# Reading a nanobody interface on an antibiotic biosynthesis monooxygenase

The surface in question is a patch where helices lie beside β-strands, with a short loop joining one helix to the last strand. It mixes hydrophobic side chains with charged ones. It belongs to an antibiotic biosynthesis monooxygenase from Bacteroidota, possibly a single domain of that protein, and the binder covering it is a 125-residue nanobody.

Target sequence: MEKEVIVKWTIKETETAEILKLLPALAEATKKEPGNVYYAIYQSETNPHELILHERYTDAQAQEDHKNSAHYQAIVAGKIIPHLEAREVYVVKQLF

Starting nanobody: QVQLVESGGGSVQAGGSLRLSCVASGDTDKIKQMGWFRQAPGKEREGVAALRVGDGSTYYADSVKGRFTVSLDNAKNTVYLQMNSLKPEDTALYYCAADAFHSKEILSPDVYVYWGQGTQVTVSA

Backbone model:
């Protein structure tokens, strides 16, 4: 069963510009994962420090593989998470 | 970065006890919550017990309430899971997890970023 998540990152105001520079490499590497079905990062038009991630994986194992990947560990866990004010995760199911 | 290493897994007969340990290292002062999760073959990973580092509040899955106790030794950056009155259905790979943010769904594996490699617990009838 596919695994789908929406994640909201609220970045510390002074760190947003540097975090944004990391996103192209993160997105490119994630989209190359065999189990990644969809990956998009959005920035709020009214608050530039808020990002929304929409991610879909072929199953729960594929999402675990994403979290264990070198790019996730180096970029997300290592460089992004320490500079967030908040991180909210919503596990979702597409209804229509 | 946070690293988590579990230990204490093993085989016991039903009714027995085991104590799991998870040592955290790295940026441990940023950890806000820690938890224990388990995964049986063919099943999804599920929350077992968790705690909030700041106030020490503990949370348990209904299936383990009264039998399992989670605790934290801040001086050693170690979280424990005391498992008493073990049942065959408790057989699983047990994982330690940590996160830098408070979560409403503290027993959901999806809200945790840092994970250990797991330690096997096998309970025979």
């Amino acid at each position: 069963m596919e695994k789908e998540v929406i994640v909201k990152w609220t970045i510390k105001e002074t760190e947003t510009a540097e975090i944004l520079k990391l996103l192209p490499a993160l997105a490119e590497a994630t989209k190359k994962e065999p189990g990644n079905v969809y990956y998009a990062i959005y920035q709020s038009e009214t608050n530039p420090h808020e990002l929304i991630l929409h991610e879909r994986y072929t199953d729960a194992q594929a999402q675990e593989d994403h979290k264990n990947s070198a790019h996730y560990q180096a970029i997300v866990a290592g460089k992004i998470i320490p500079h967030l004010e908040a991180r909210e995760v919503y596990v979702v199911k597409q209804l229509f | 970065q946070v690293q988590l290493v579990e230990s204490g897994g093993g085989s016991v007969q039903a009714g027995g006890s085991l104590r799991l340990s998870c040592v955290a290292s790295g940026d441990t002062d940023k950890i806000k919550q820690m938890g224990w999760f388990r995964q049986a073959p063919g099943k999804e990973r599920e929350g077992v017990a968790a705690l909030r580092v700041g106030d020490g509040s503990t949370y348990y899955a209904d299936s383990v309430k009264g039998r399992f106790t989670v605790s934290l030794d801040n001086a050693k950056n170690t979280v424990y899971l005391q498992m008493n009155s073990l049942k065959p259905e408790d057989t699983a790979l047990y994982y330690c997890a940590a996160d830098a943010f408070h979560s409403k769904e503290i027993l959901s594996p999806d809200v945790y970023v840092y994970w250990g490699q797991g330690t096997q617990v096998t309970v025979s009838a």

Residues are numbered sequentially along each chain rather than by an antibody convention. Every structure and every change in binding described here comes from computation, and none has been checked by experiment.

At the start, the binder's CDR3 loop supplies most of the contacts. Its F101 lies against the target's L84, E85, A86 and R87, and its V113 against A77, I81 and R87. Binder D110 forms a salt bridge with target K3 and touches V91, while the backbone of binder V111 hydrogen-bonds to target R87. In the framework, R45 pairs with the target's E64, and Q1 reaches the target's Q73 and G78.

A script chooses the mutations. Each candidate is built on the best design so far, called the template, and is compared with it.

## F101Y and V113I

Together, F101->Y and V113->I are expected to lower affinity for the target. One adds a hydroxyl to the ring lying on target L84 to R87, and the other adds a carbon beside target A77 and I81. Both look conservative, yet the candidate has no reliable bound structure, and we cannot tell which mutation is responsible. The starting design remains the template.

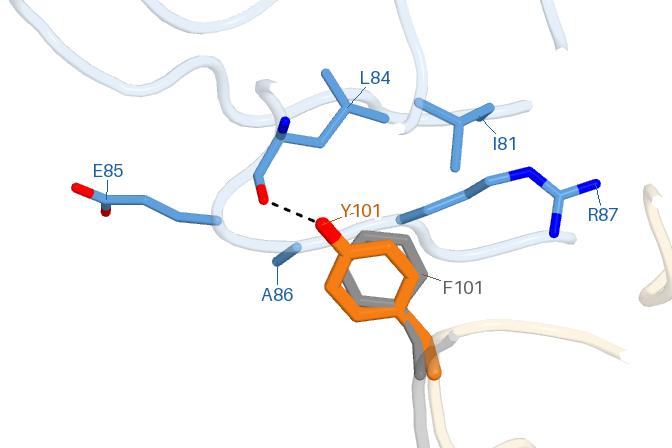
F101->Y near target I81, L84, E85, A86 and R87, with the old side chain in gray, the new one in orange and target residues in blue. Only one of the repeated predictions is pictured each time, with dashes for its possible hydrogen bonds; the text follows the consensus of the predictions, so the two can differ.

## V113W

The predicted effect of V113->W is unfavorable. Valine fits against the target's A77, I81 and R87, whereas with tryptophan the model cannot place the binder with confidence. The large indole may need more room than this spot offers. The mutation is dropped.

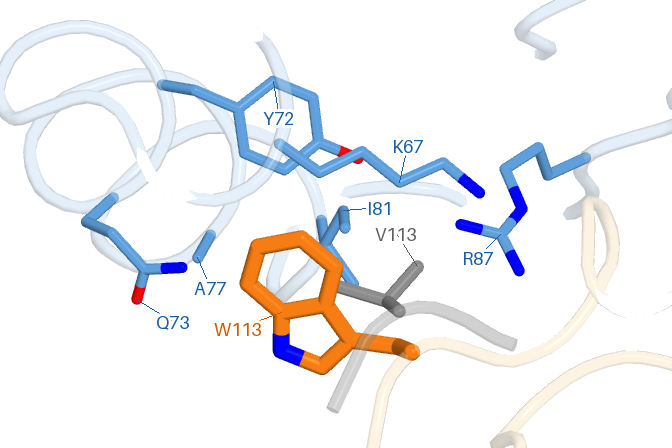
V113->W near target K67, Y72, Q73, A77, I81 and R87.

## F101Y and D110F

The affinity predicted for F101->Y with D110->F trails that of the template. Phenylalanine cannot replace the aspartate's salt bridge to target K3, even if it might suit nearby V91. No dependable pose emerges, and since position 101 also changes, the lost charge is only a possible cause. Neither mutation is kept.

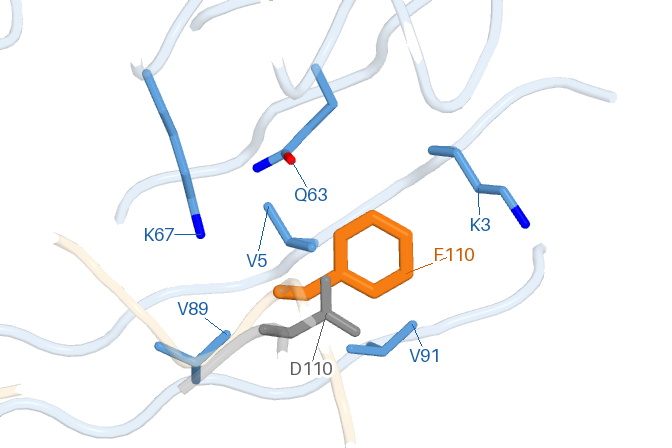
D110->F near target K3, V5, Q63, K67, V89 and V91.

## F101R and D110Y

For F101->R with D110->Y, the computed call is weakened binding. Arginine puts a positive charge where a ring lay against the target's L84 and positively charged R87, and tyrosine removes the partner of target K3. Either could hurt, but the binding mode is too uncertain to say. The template stays.

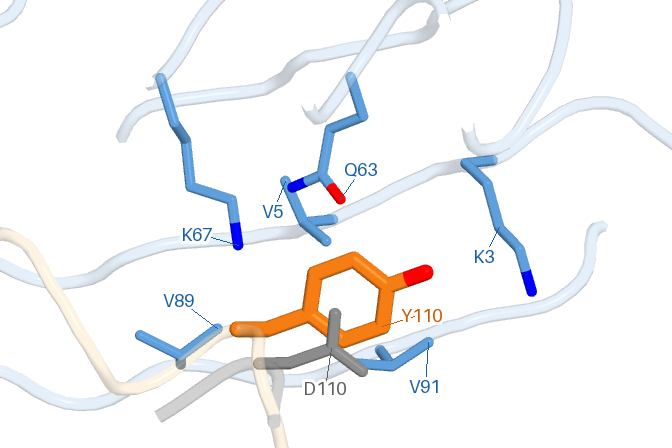
D110->Y near target K3, V5, Q63, K67, V89 and V91.

## V113Q

V113->Q probably makes a worse binder, according to the prediction. Valine's contacts with target A77, I81 and R87 give way to an unsettled complex. A longer, polar amide is plausibly a poor match for the hydrocarbon of alanine and isoleucine. Valine is retained.

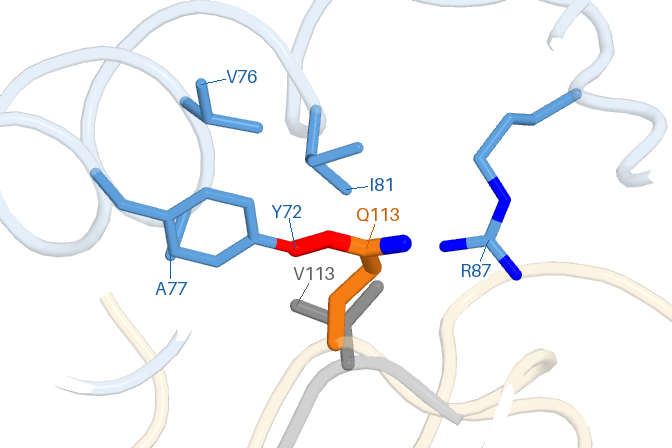
V113->Q near target Y72, V76, A77, I81 and R87.

## V113D

V113->D is also expected to reduce affinity. One might hope for a salt bridge with the target's R87, but no trustworthy pose appears. Aspartate is close to valine in size, so the likely difficulty is the cost of pressing a charge against target A77 and I81. The template is unchanged.

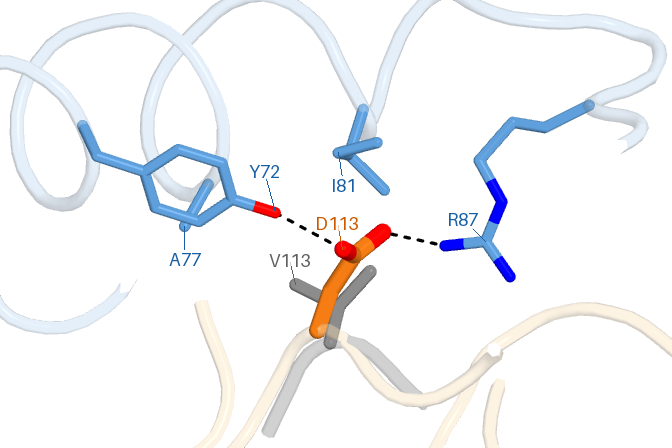
V113->D near target Y72, A77, I81 and R87.

## V111A

The modelled effect of V111->A on binding is unfavorable. Valine's hydrogen bond to target R87 comes from its backbone, which alanine shares, yet the candidate does not dock convincingly. That contact therefore does not explain the result; perhaps the branched side chain helps hold the loop in shape. V111 stays.

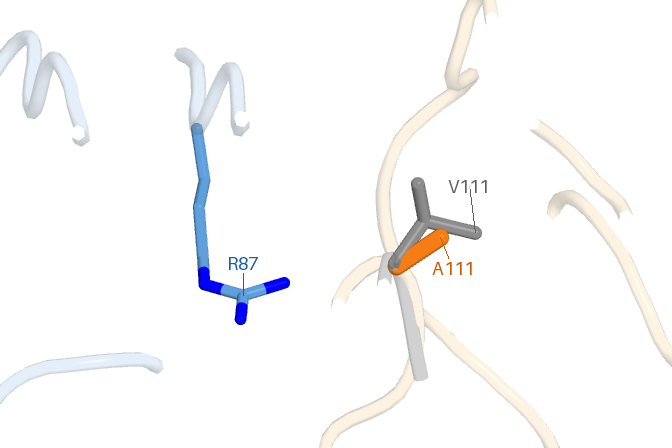
V111->A beside target R87.

## F101G and D110Y

Predicted affinity with F101->G and D110->Y falls below the template's. Glycine removes the whole side chain that covered target L84 to R87 and makes the loop more flexible, while tyrosine gives up the charge facing target K3. With no credible pose, the two effects cannot be separated. Both mutations are discarded.

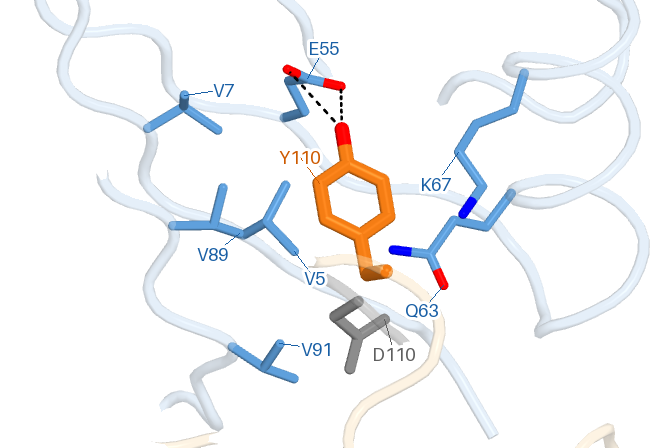
D110->Y near target V5, V7, E55, Q63, K67, V89 and V91.

## D110E

For D110->E, the computed call is improved binding. Aspartate paired with target K3 and touched V91. Glutamate, one methylene longer, rests on both V5 and V91 of the target, and its backbone hydrogen-bonds to K67. It no longer pairs with K3, but the binder's framework residue E44 takes up that salt bridge.

The extra length seems to allow a better fit against the strands while the lysine still has an acidic partner. This candidate becomes the template.

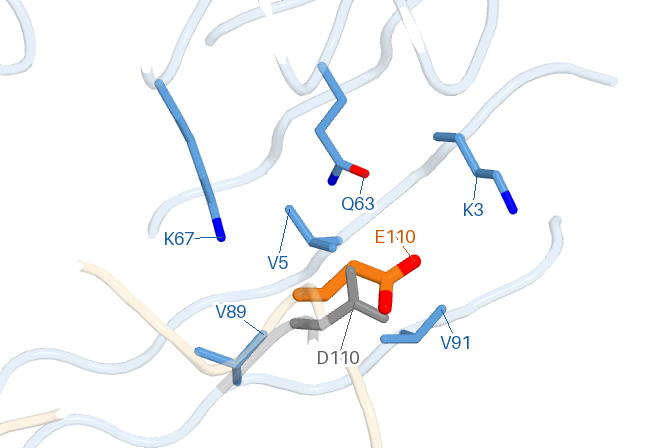
D110->E near target K3, V5, Q63, K67, V89 and V91.

## T28V

T28->V is probably a neutral change in predicted binding. This CDR1 position makes no lasting contact with the target as either threonine or valine, so exchanging a hydroxyl for a methyl has little to act on. The template keeps T28.

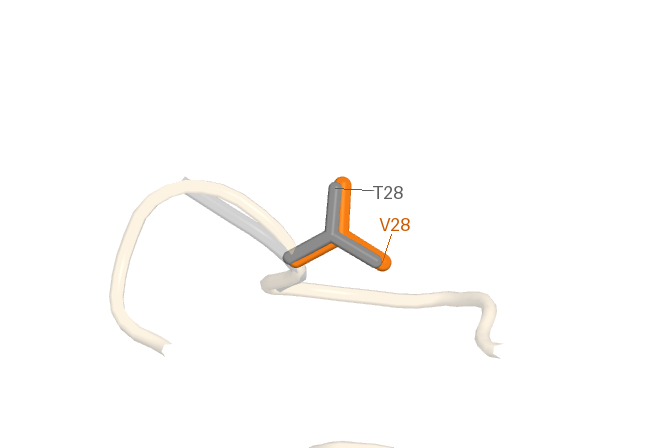
T28->V, with no target residue close enough to be drawn.

## F101Y

On its own, F101->Y is expected to lower affinity sharply. Phenylalanine lies along the target's L84, E85, A86 and R87; with tyrosine, the model finds no convincing complex.

Here the substitution is isolated, and the only difference is a hydroxyl, which may lack either room or a hydrogen-bonding partner. It could also account for the earlier losses involving Y101, so those candidates say little about I113 or F110. F101 is retained.

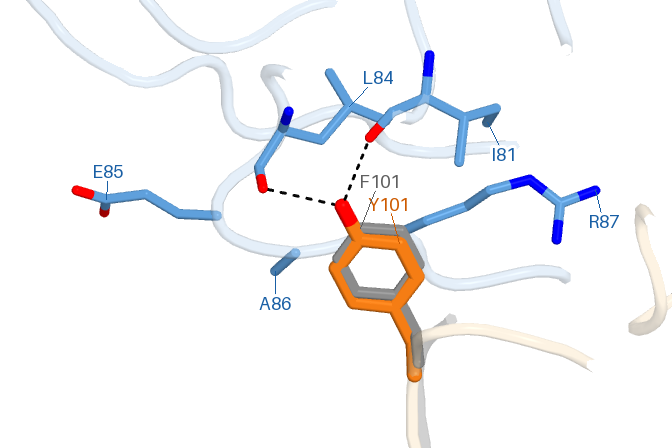
F101->Y near target I81, L84, E85, A86 and R87.

## Y112N

The predicted effect of Y112->N is unfavorable. The backbone hydrogen bond from this position to target K67 survives. Elsewhere, binder R45 gains packing against target E64, but binder V111 loses its contact with target V89. The tyrosine ring may support the neighboring stretch of CDR3, an indirect role that asparagine fills less well. Y112 stays.

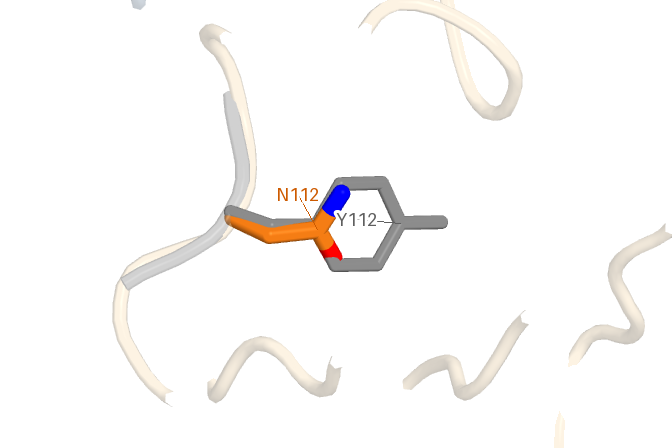
Y112->N, with no target residue near enough to be shown.

## D99L and V113A

The affinity predicted for D99->L with V113->A is far below the template's. In the template, binder D99 forms a salt bridge with target R87 and V113 rests on target A77. Leucine cannot make that bridge, and alanine offers less surface to the helix. The pose becomes unreliable, and either mutation or both could be the cause. Neither is carried forward.

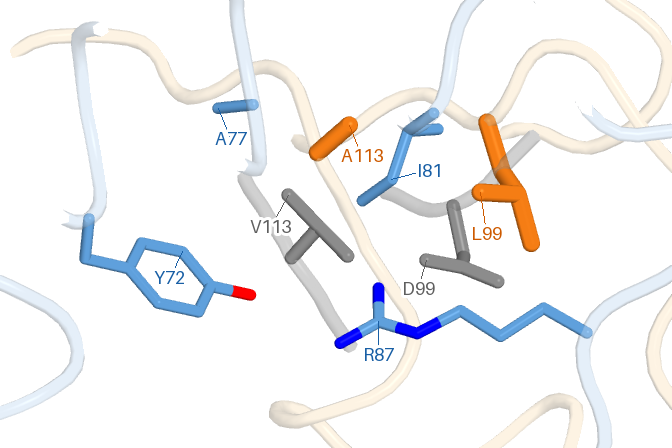
V113->A and D99->L near target Y72, A77, I81 and R87.

## A100L

For A100->L, the computed call is stronger binding. Alanine only grazes the target's I81, whereas leucine reaches far enough to pack against it. Binder Y114 also gains contact with target A77 and I81, along with a hydrogen bond to the backbone of A77.

Leucine appears to fill spare space beside a hydrophobic residue and help its neighbors settle. The new template carries E110 and L100.

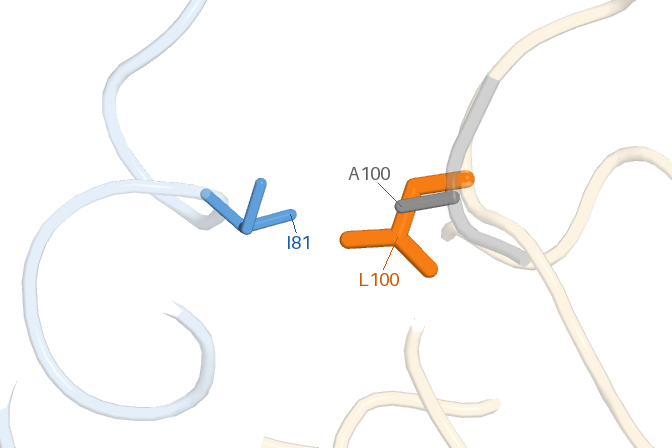
A100->L beside target I81.

## M34L and S103T

M34->L with S103->T probably gives a better binder, by the prediction. Neither position, in CDR1 and CDR3 respectively, touches the target consistently before or after. The contact gained is elsewhere: a salt bridge between binder E110 and target K3.

A subtle shift in how the loops sit could be responsible, but the contacts do not show how, or which mutation matters. Both join the template.

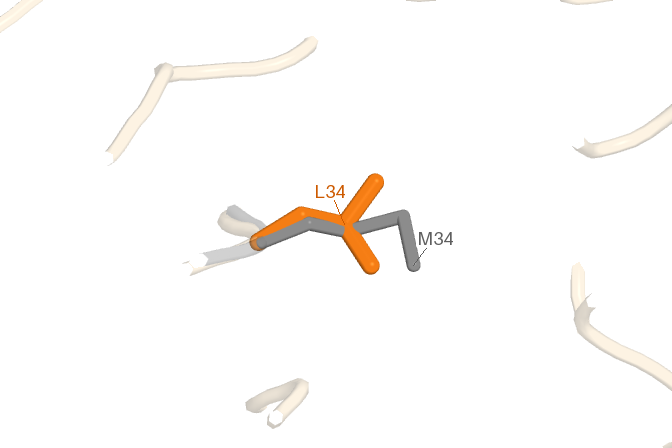
M34->L, with no target residue within drawing range.

## V113F

V113->F is expected to weaken binding greatly. Valine now touches the target's Y72, A77 and I81, and phenylalanine keeps these while adding V76 and R87. However, binder Q1 loses its packing on target A77 and G78, and binder L100 loses target I81.

The ring seems to win its contacts by displacing its neighbors, which agrees with the crowding suspected for tryptophan. A side chain can touch more of the target while the interface as a whole suffers. Valine remains.

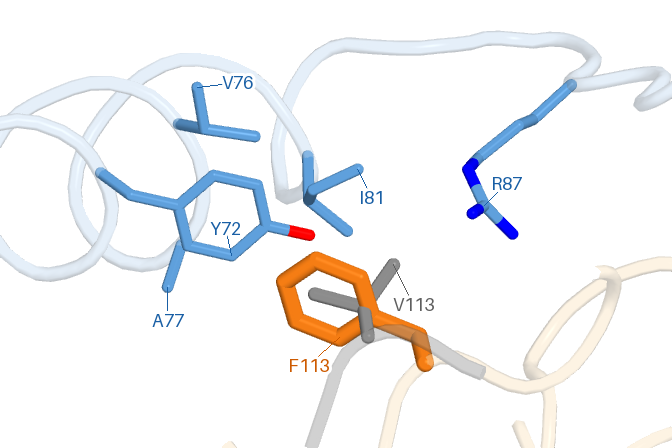
V113->F near target Y72, V76, A77, I81 and R87.

## K30R and S108L

The predicted effect of K30->R with S108->L is about nil. In CDR1, lysine only brushes target P82, while arginine packs on it and hydrogen-bonds to its backbone. Arginine also brings its positive charge close to the target's K12, which may offset the gain. In CDR3, serine has no regular contact, and leucine makes only a glancing one with target V91. The template is kept.

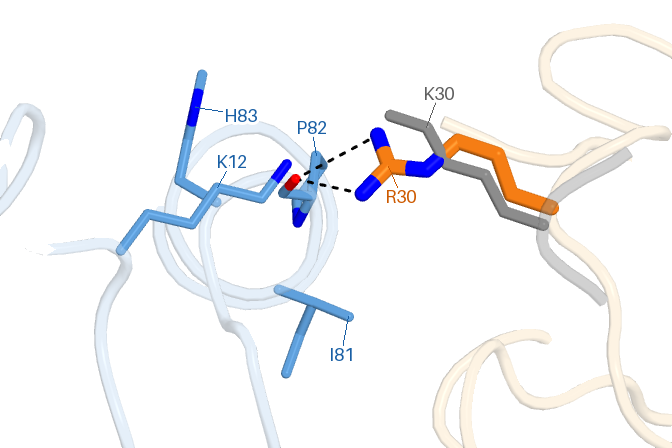
K30->R near target K12, I81, P82 and H83.

## K104R

The affinity predicted for K104->R roughly equals that of the template. Both side chains are long and positive, and both merely skim the target's Y90. A similar residue at the rim of the interface apparently changes little, and K104 stays.

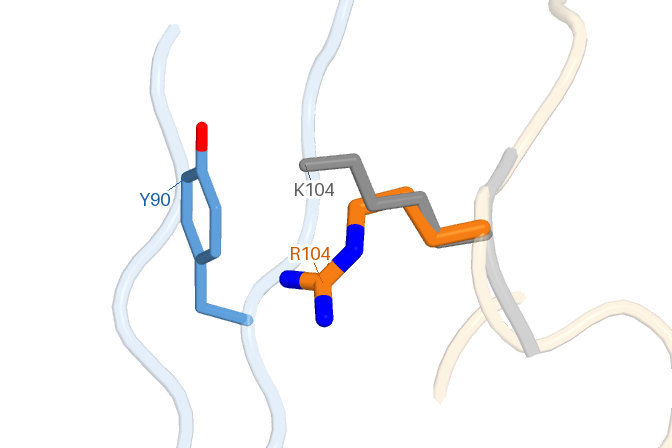
K104->R beside target Y90.

## The resulting design

The best design overall carries D110->E, A100->L, M34->L and S103->T. It is predicted to bind far better than the starting nanobody, although confidence in its modelled interface is only moderate.

Final nanobody: QVQLVESGGGSVQAGGSLRLSCVASGDTDKIKQLGWFRQAPGKEREGVAALRVGDGSTYYADSVKGRFTVSLDNAKNTVYLQMNSLKPEDTALYYCAADLFHTKEILSPEVYVYWGQGTQVTVSA

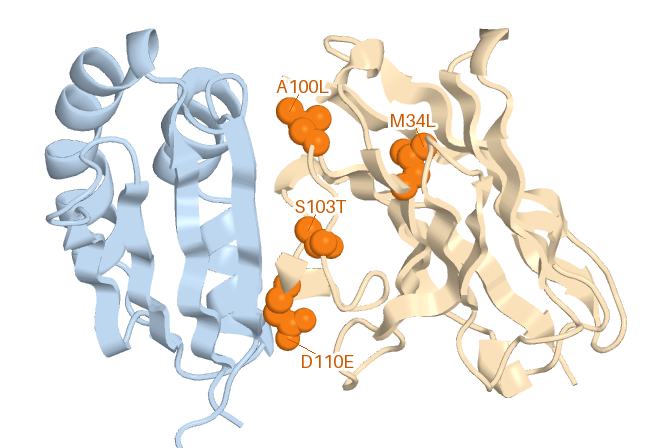
The whole final complex, with the target in pale blue, the binder in pale orange and the side chains that differ from the start as orange spheres.

## What this target wants from a binder

The predictions favor closely fitted hydrophobic side chains in CDR3. Binder position 101 does best with phenylalanine against target L84 to R87. Position 100 benefits from leucine reaching target I81, while position 113 prefers a compact valine against target Y72, A77 and I81. Binder Y114 and Q1 add to the packing around target A77.

The favored design also matches the target's charges. Binder E110 and E44 pair with target K3, D99 with R87, and R45 with E64. Glutamate is preferred to aspartate at 110, where it also rests on target V91. Of these charged positions, only 110 is tested by a single mutation.

Backbone hydrogen bonds run from binder P109, E110 and Y112 to target K67, and from V111 to target R87. Side chains matter here too, since the predictions prefer valine to alanine at 111 and tyrosine to asparagine at 112. L34 and T103 are favored as a pair, without contacting the target.

The predictions argue against adding a hydroxyl at 101, against aromatic, polar or acidic replacements at 113, and against shrinking 111 or 112. The substitutions tried at binder positions 28, 30, 104 and 108 offer no predicted gain.